The starting design was a 125-residue nanobody modelled against a stress-response A/B barrel domain-containing protein from Dothideomycetes. Its CDR2 lay against a helical stretch of the target, while CDR3 reached toward a patch of helix, loop and strand.

Target sequence: MPKIVRLTFFKIGDKDTIQEVIGLYSTLAQDATKDGKQYIQLSQASAPYEDHRNQGYNLMARCVFDSLTDMEYFDQADEVHAGIKKQLMPKFEARPLIIYSDMQ

Starting nanobody: QVQLVETGGGLVQPGGSLRLSCTASGFDFKYFMMNWVRQAPGKGLEWLSGITASGSLAYYADSVKGRFTISRDNAKNTLYLQMNSLQPDDTAVYFCAKSDPFFGGPGDLGELDIWGQGTQVTVSS

A model of the two together, with the target as the first chain:
């Protein structure tokens, strides 16, 4: 079964917040569990190169999962991820763009 | 127009059962976690249960665990709550609500962005 890649693009005006999100994503795969087991195969965030086609997005996150069910758990049920969302969403300039697909 | 409409409330005797339905329109129901919340007379809101978009995982408040079962039928854009072993303190208005896709997790009332009007459940002799 193909793995699932999830990309999240943020609009964040404050540079300290950008670094905070990078830090939080860097440990997410270690900290988040499902039934007591780590389930996130990869989690990272980075600032893209500046380009006028970025449409105002200035941070991107990439997560990889073994299945859509694991990605749904991450999205809707994971308490570590929920804590991150509560801490950071008030600091975002807009709702994130989220795209996911099979990882070929 | 985005809408959630609850049905199935009514009067039931203690120990009885009732099944609530919530029909969604105006948004793509299958992509969102859905929730049941209640408000007893003179009380605050109490989150009861949530179910993931696919229906693969369900969560319950301790007060209803084992008695209530949440389910969904994405082909019918409908959320359900099966309530068994009802007692007088289950008397409340019951709401269905949609989770915001960018906030929260199970049990977070502040993360619910679309609410139905509610349906009354009364448990009385």
């Amino acid at each position: 079964m193909p793995k699932i890649v999830r990309l999240t693009f943020f609009k964040i005006g404050d540079k300290d917040t950008i670094q905070e999100v990078i830090g939080l994503y860097s440990t997410l795969a270690q900290d988040a569990t499902k039934d007591g087991k780590q389930y996130i195969q990869l989690s990272q965030a980075s600032a893209p190169y500046e380009d006028h086609r970025n449409q105002g997005y200035n941070l991107m996150a990439r997560c990889v999962f073994d299945s859509l069910t694991d990605m749904e758990y991450f999205d809707q049920a994971d308490e570590v991820h929920a804590g991150i969302k509560k801490q950071l969403m008030p600091k975002f300039e807009a709702r994130p763009l989220i795209i996911y697909s099979d990882m070929q | 127009q985005v809408q959630l409409v609850e049905t199935g409330g009514g009067l039931v005797q203690p120990g009885g059962s009732l099944r609530l339905s919530c029909t969604a329109s105006g948004f793509d129901f299958k992509y969102f976690m859905m929730n049941w919340v209640r408000q007893a007379p003179g009380k605050g809101l109490e989150w009861l249960s949530g179910i993931t978009a696919s229906g693969s995982l369900a969560y319950y408040a301790d007060s209803v665990k084992g008695r209530f079962t949440i389910s969904r039928d994405n082909a019918k854009n409908t959320l359900y709550l099966q309530m068994n072993s009802l007692q007088p303190d289950d008397t409340a208005v019951y709401f269905c609500a949609k989770s915001d896709p960018f906030f929260g997790g199970p049990g977070d009332l502040g993360e619910l962005d679309i609410w139905g009007q509610g349906t009354q459940v009364t448990v009385s002799s």

Residues are numbered sequentially along each chain, not by an antibody scheme. In CDR2, Thr52, Ser54 and Ser56 hydrogen-bonded to target Glu72, and Met33 of CDR1 rested on target Gln76. In CDR3, Phe102 and Phe103 lay against target Met89, while Asp100 and Asp108 formed salt bridges with target Arg95 and Lys86, respectively. All structures and binding outcomes here were computed, and none was measured.

## Candidate 1: Phe102 to Lys

Following the swap of Phe102 to Lys, predicted binding was reduced relative to the starting design. The ring had nestled against target Met89, Arg95, Pro96 and Ile98, whereas the lysine variant could not be placed reliably. A positive charge probably suited neither this largely nonpolar patch nor its arginine.

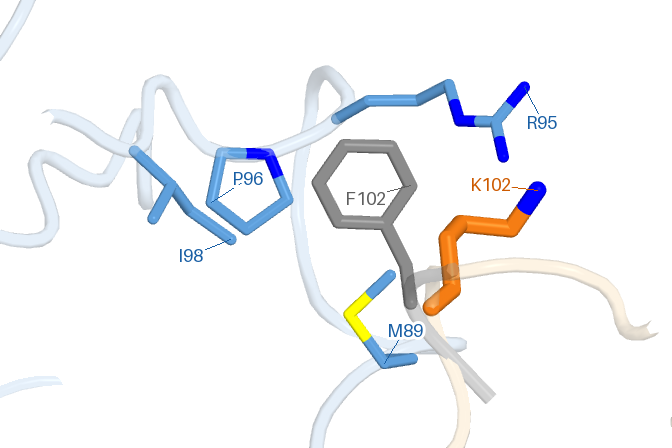
Phe102 to Lys, overlaid on the earlier pose, with the old side chain gray, the new one orange, and target Met89, Arg95, Pro96 and Ile98 blue. The close-ups each come from a single predicted structure, whose polar contacts are dashed; the text counts only contacts that most of the models share.

## Candidate 2: Asp100 to His

Changing Asp100 to His weakened predicted binding. Aspartate had paired with target Arg95, a salt bridge that histidine cannot supply. That loss may have mattered, but the variant's pose was too uncertain to tell.

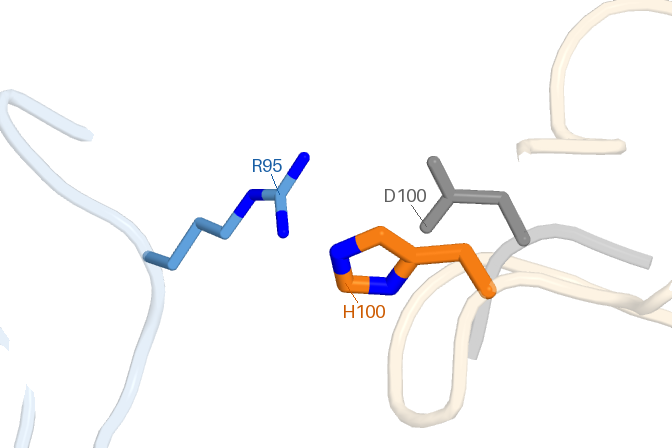
Asp100 to His beside target Arg95.

## Candidate 3: Thr52 to Asn

The computed verdict on Thr52 to Asn was reduced binding. Threonine had hydrogen-bonded to target Glu72 while fitting against Glu72 and Gln76. Asparagine can also donate hydrogen bonds, but no dependable pose emerged, suggesting that threonine's compact, branched shape mattered too.

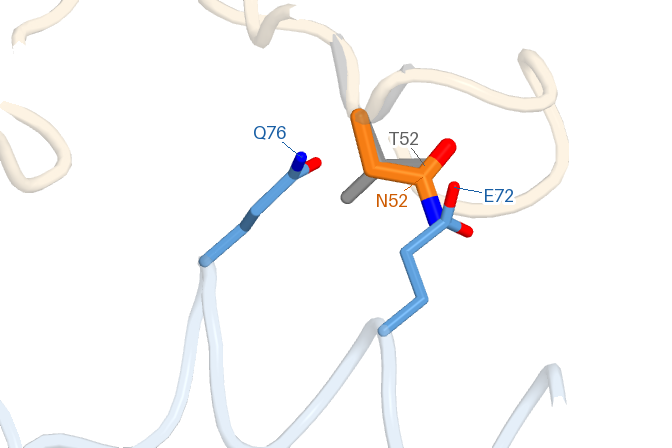
Thr52 to Asn, overlaid on the earlier pose, with target Glu72 and Gln76.

## Candidate 4: Ala53 to Gln

Ala53 to Gln, compared with the starting design, produced tighter predicted binding. Position 53 exchanged a backbone hydrogen bond to target Gln76 for packing against Glu72, and the nanobody shifted. Binder Tyr59 and Pro101 gained hydrogen bonds to target Gln76, and the Phe102 backbone gained one to target Lys85. Meanwhile, binder Tyr59 and Pro106 left target Ala77, and Phe102 left target Arg95. The benefit may therefore have come from reseating the whole interface. This candidate became the current lead.

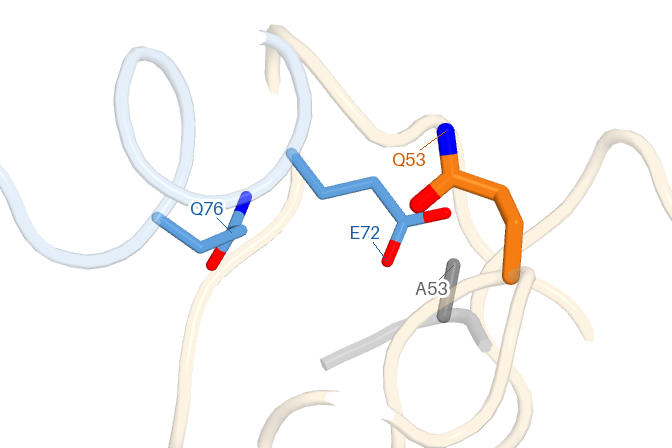
Ala53 to Gln with target Glu72 and Gln76.

## Candidate 5: Gly105 to Arg

The Gly105 to Arg variant behaved in the predictions much like the current lead. Both residues only grazed target Gln76, so the long, charged side chain apparently found little to do. The swap was not kept.

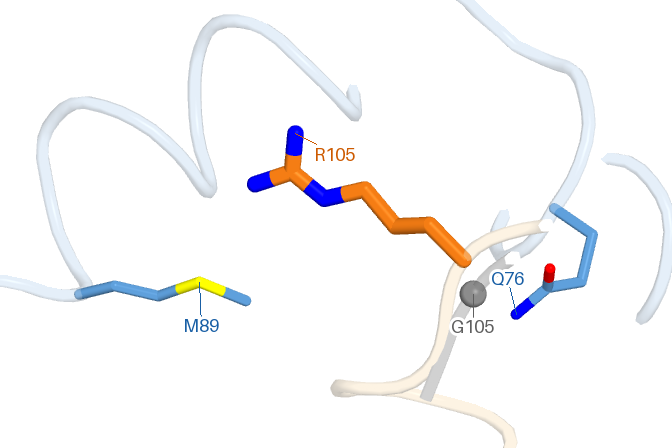
Gly105 to Arg with target Gln76 and Met89.

## Candidate 6: Ser54 to Ile

After Ser54 was changed to Ile, predicted binding was enhanced. The serine hydroxyl's hydrogen bond to target Glu72 disappeared, but the backbone bond survived, and isoleucine settled against target Leu68, Thr69 and Glu72. Binder Gln53 and Ser56 also gained backbone hydrogen bonds to Glu72. Nonpolar packing and a better-seated loop plausibly outweighed the lost bond. This candidate, carrying Gln53 and Ile54, became the current lead.

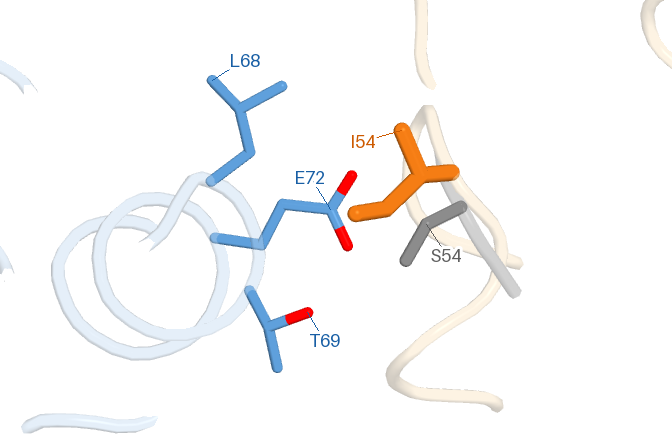
Ser54 to Ile with target Leu68, Thr69 and Glu72.

## Candidate 7: Phe102 to Leu

Swapping Phe102 to Leu greatly weakened predicted binding. In the current lead, phenylalanine lay against target Lys85, Met89, Phe92, Pro96 and Ile98, with its backbone hydrogen-bonded to Lys85. The leucine variant had no trustworthy placement, suggesting that hydrophobicity alone could not replace a broad, flat ring.

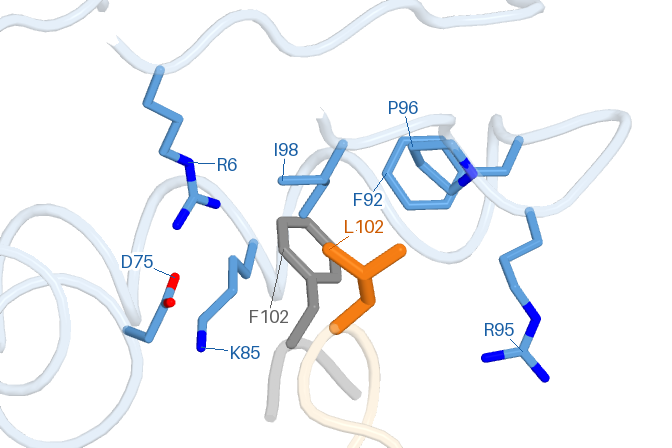
Phe102 to Leu among target residues including Lys85, Phe92, Pro96 and Ile98.

## Candidate 8: Phe103 to Glu

For Phe103 to Glu, the verdict was sharply reduced predicted binding. The ring had covered target Met89, Phe92, Arg95 and Pro96, and without it the pose was uncertain. Although glutamate can pair with arginine, burying a charge among the other, nonpolar residues was probably too costly.

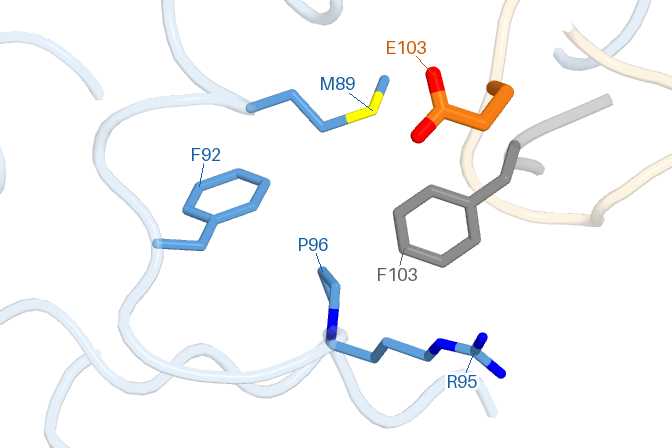
Phe103 to Glu with target Met89, Phe92, Arg95 and Pro96.

## Candidate 9: Phe102 to Tyr

Set against the current lead, Phe102 to Tyr gave tighter modelled binding. Tyrosine kept the backbone hydrogen bond to target Lys85 and the packing against Lys85, Phe92, Pro96 and Ile98, though not Met89. Its hydroxyl showed no new hydrogen bond, so the contacts did not explain the gain. Tyr102 joined Gln53 and Ile54 in the current lead.

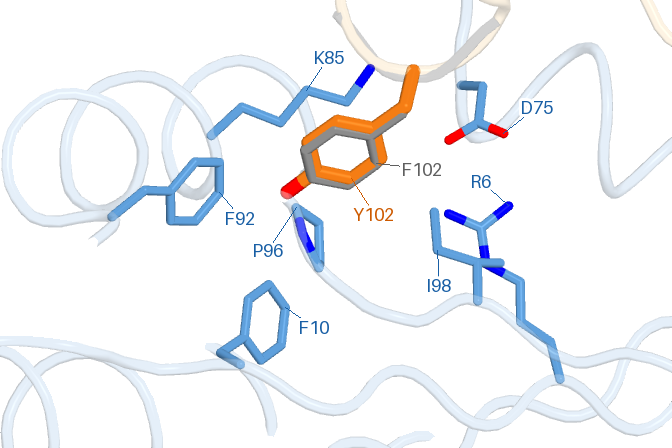
Phe102 to Tyr among target residues including Lys85, Phe92, Pro96 and Ile98.

## Candidate 10: Met33 to Pro

The Met33 to Pro variant was predicted to be a severely compromised binder. Methionine had leaned on target Gln76, which proline scarcely reached. Binder Ser56 also lost its backbone hydrogen bond to target Glu72, and a regained salt bridge from Asp100 to target Arg95 did not compensate. Proline may additionally have strained the CDR1 backbone.

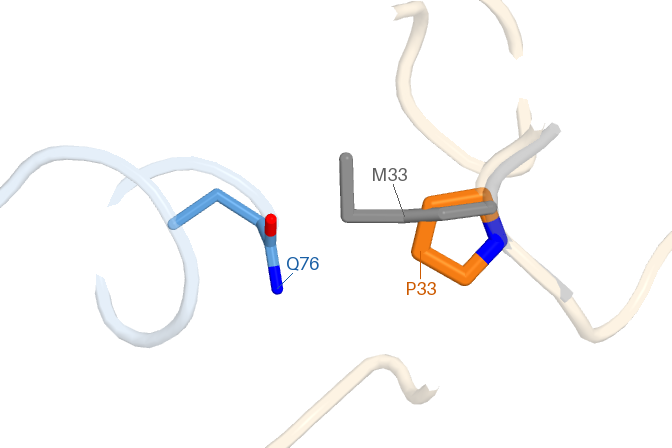
Met33 to Pro beside target Gln76.

## Candidate 11: Asp100 to Gly

Following the swap of Asp100 to Gly, computed binding fell steeply. Aspartate only brushed target Arg95 in the current lead, so direct contacts did not account for the drop or for the variant's unresolved pose. Since histidine had also fared worse, aspartate may have helped to shape CDR3.

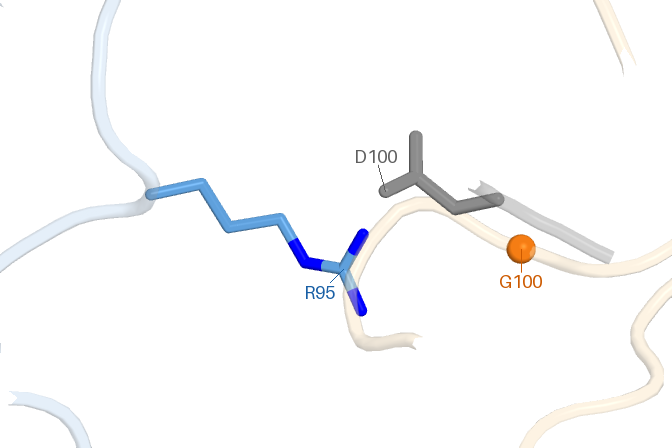
Asp100 to Gly, overlaid on the earlier pose, with target Arg95.

## Candidate 12: Pro101 to Leu

Changing Pro101 to Leu weakened predicted binding drastically. The proline backbone had hydrogen-bonded to target Gln76, whereas the variant could not be positioned with confidence. Leucine offers the same backbone carbonyl, so the likelier loss was proline's rigidity, which may have oriented the adjacent aromatic residues.

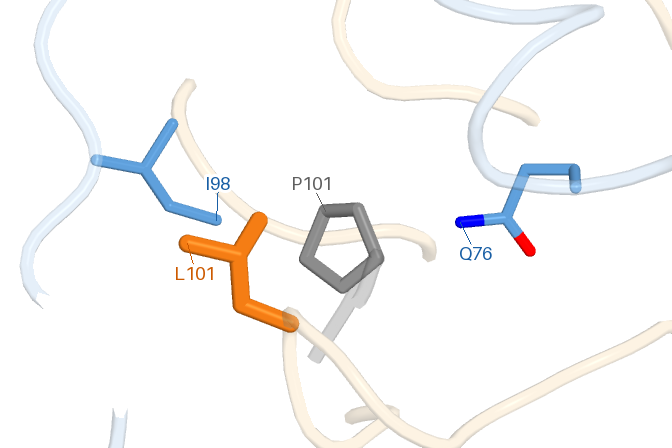
Pro101 to Leu with target Gln76 and Ile98.

## Candidate 13: Tyr102 to Gly

The predicted verdict on Tyr102 to Gly was much weaker binding. The ring's packing and the backbone bond to target Lys85 gave way to glancing contact with Asp75, Gln76 and Lys85. Binder Pro101 and Gly104 lost backbone hydrogen bonds to target Gln76, and Phe103 left target Phe92, although Asp100 regained its salt bridge with target Arg95. The ring thus seemed to anchor its neighbours as well.

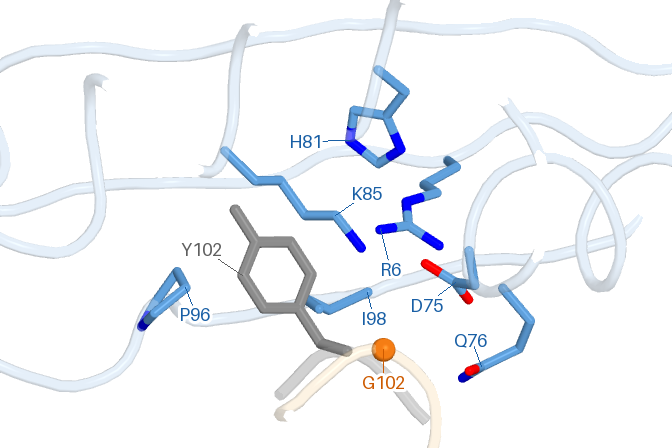
Tyr102 to Gly among target residues including Asp75, Gln76, Lys85, Pro96 and Ile98.

## Candidate 14: Ile54 to Lys

Compared with the current lead, Ile54 to Lys produced far looser predicted binding. Lysine retained packing against target Leu68 and Glu72 and the backbone bond to Glu72, but no longer rested on Thr69. Binder Gln53 and Ser56 lost the backbone bonds to Glu72 that had arrived with isoleucine. A charge complementary to the glutamate apparently mattered less than fit.

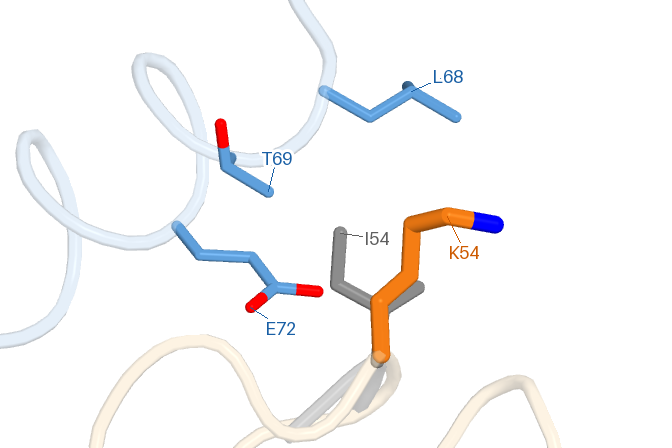
Ile54 to Lys with target Leu68, Thr69 and Glu72.

## Candidate 15: Gln53 to Tyr

The Gln53 to Tyr variant behaved as a much poorer binder in the predictions. Tyrosine kept glutamine's contacts with target Glu72 and added packing and hydrogen bonds with Asp75 and Gln76, while binder Gly55 gained a backbone bond to Glu72. However, binder Ser56 came away from target Thr69, and Pro101 and Gly104 lost their backbone bonds to target Gln76. Richer local contacts seem to have come at the expense of CDR3.

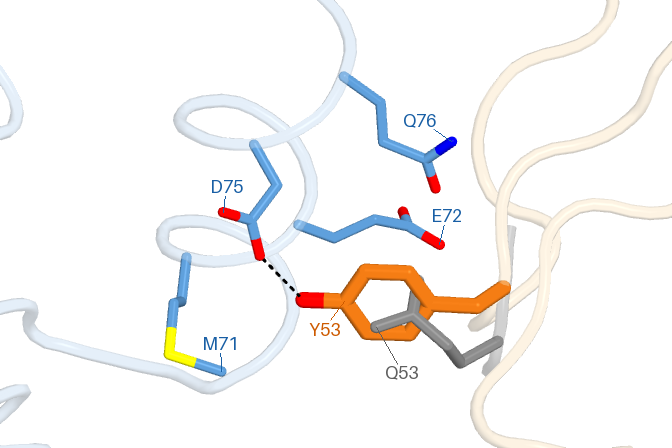
Gln53 to Tyr with target Met71, Glu72, Asp75 and Gln76.

## Candidate 16: Ile54 to His

After the swap of Ile54 to His, modelled binding was greatly reduced. Histidine kept the contacts with target Leu68 and Glu72 and added a side-chain hydrogen bond to Glu72. Like lysine, however, it gave up target Thr69 and the backbone bonds from binder Gln53 and Ser56 to Glu72. Serine, lysine and histidine all fell short of isoleucine, suggesting that a branched, nonpolar side chain seated this loop better.

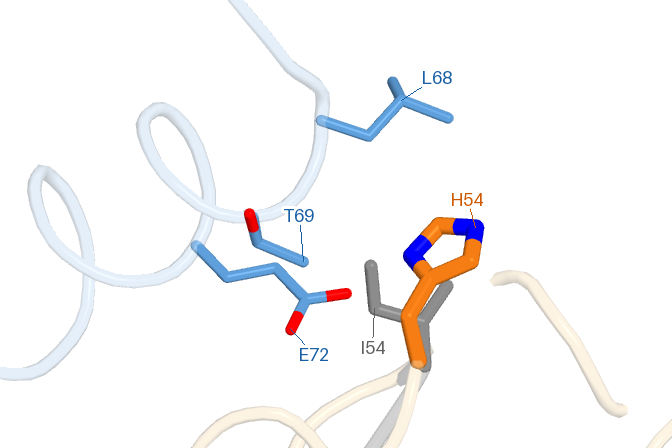
Ile54 to His with target Leu68, Thr69 and Glu72.

## Candidate 17: Tyr102 to Asp

Swapping Tyr102 to Asp severely weakened predicted binding. Tyrosine had spanned target Lys85, Phe92, Pro96 and Ile98, and no reliable arrangement was found with aspartate. A short, charged side chain presumably could not cover this surface, even with a lysine nearby.

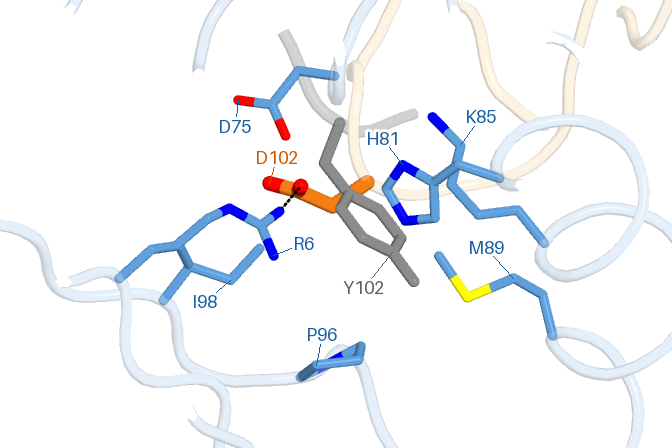
Tyr102 to Asp among target residues including Lys85, Met89, Pro96 and Ile98.

## The resulting design

The best design overall was candidate 9, which combined Ala53 to Gln, Ser54 to Ile and Phe102 to Tyr. It was predicted to bind far better than the starting nanobody, and its interface was modelled with confidence.

Final nanobody: QVQLVETGGGLVQPGGSLRLSCTASGFDFKYFMMNWVRQAPGKGLEWLSGITQIGSLAYYADSVKGRFTISRDNAKNTLYLQMNSLQPDDTAVYFCAKSDPYFGGPGDLGELDIWGQGTQVTVSS

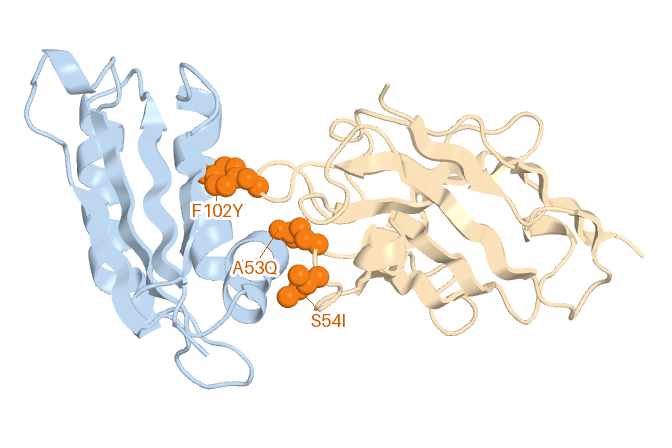
The final complex, with the target pale blue, the binder pale orange, and the changed side chains Gln53, Ile54 and Tyr102 as orange spheres.

The predictions favored a binder that gripped two neighbouring areas of this target. At the first, CDR2 surrounded target Glu72 with hydrogen bonds from Thr52, Ser56 and the loop backbone. Compact threonine was preferred at binder position 52, glutamine over alanine or bulky tyrosine at 53, and nonpolar isoleucine at 54, against target Leu68 and Thr69.

At the second, the largely nonpolar surface around target Met89, Phe92, Pro96 and Ile98 favored aromatic rings, with tyrosine ahead of phenylalanine at binder position 102 and phenylalanine at 103. Binder Glu111, never itself varied, formed a salt bridge with target Arg95. Between the two areas, binder Met33, Tyr59, Pro101 and Gly104 held target Gln76.

The predictions argued against charges in place of either ring, a smaller side chain at 102, polar residues at 54, proline at 33, and replacing Asp100 or Pro101. They favored keeping the backbone hydrogen bonds of both loops over adding side-chain contacts that displaced them.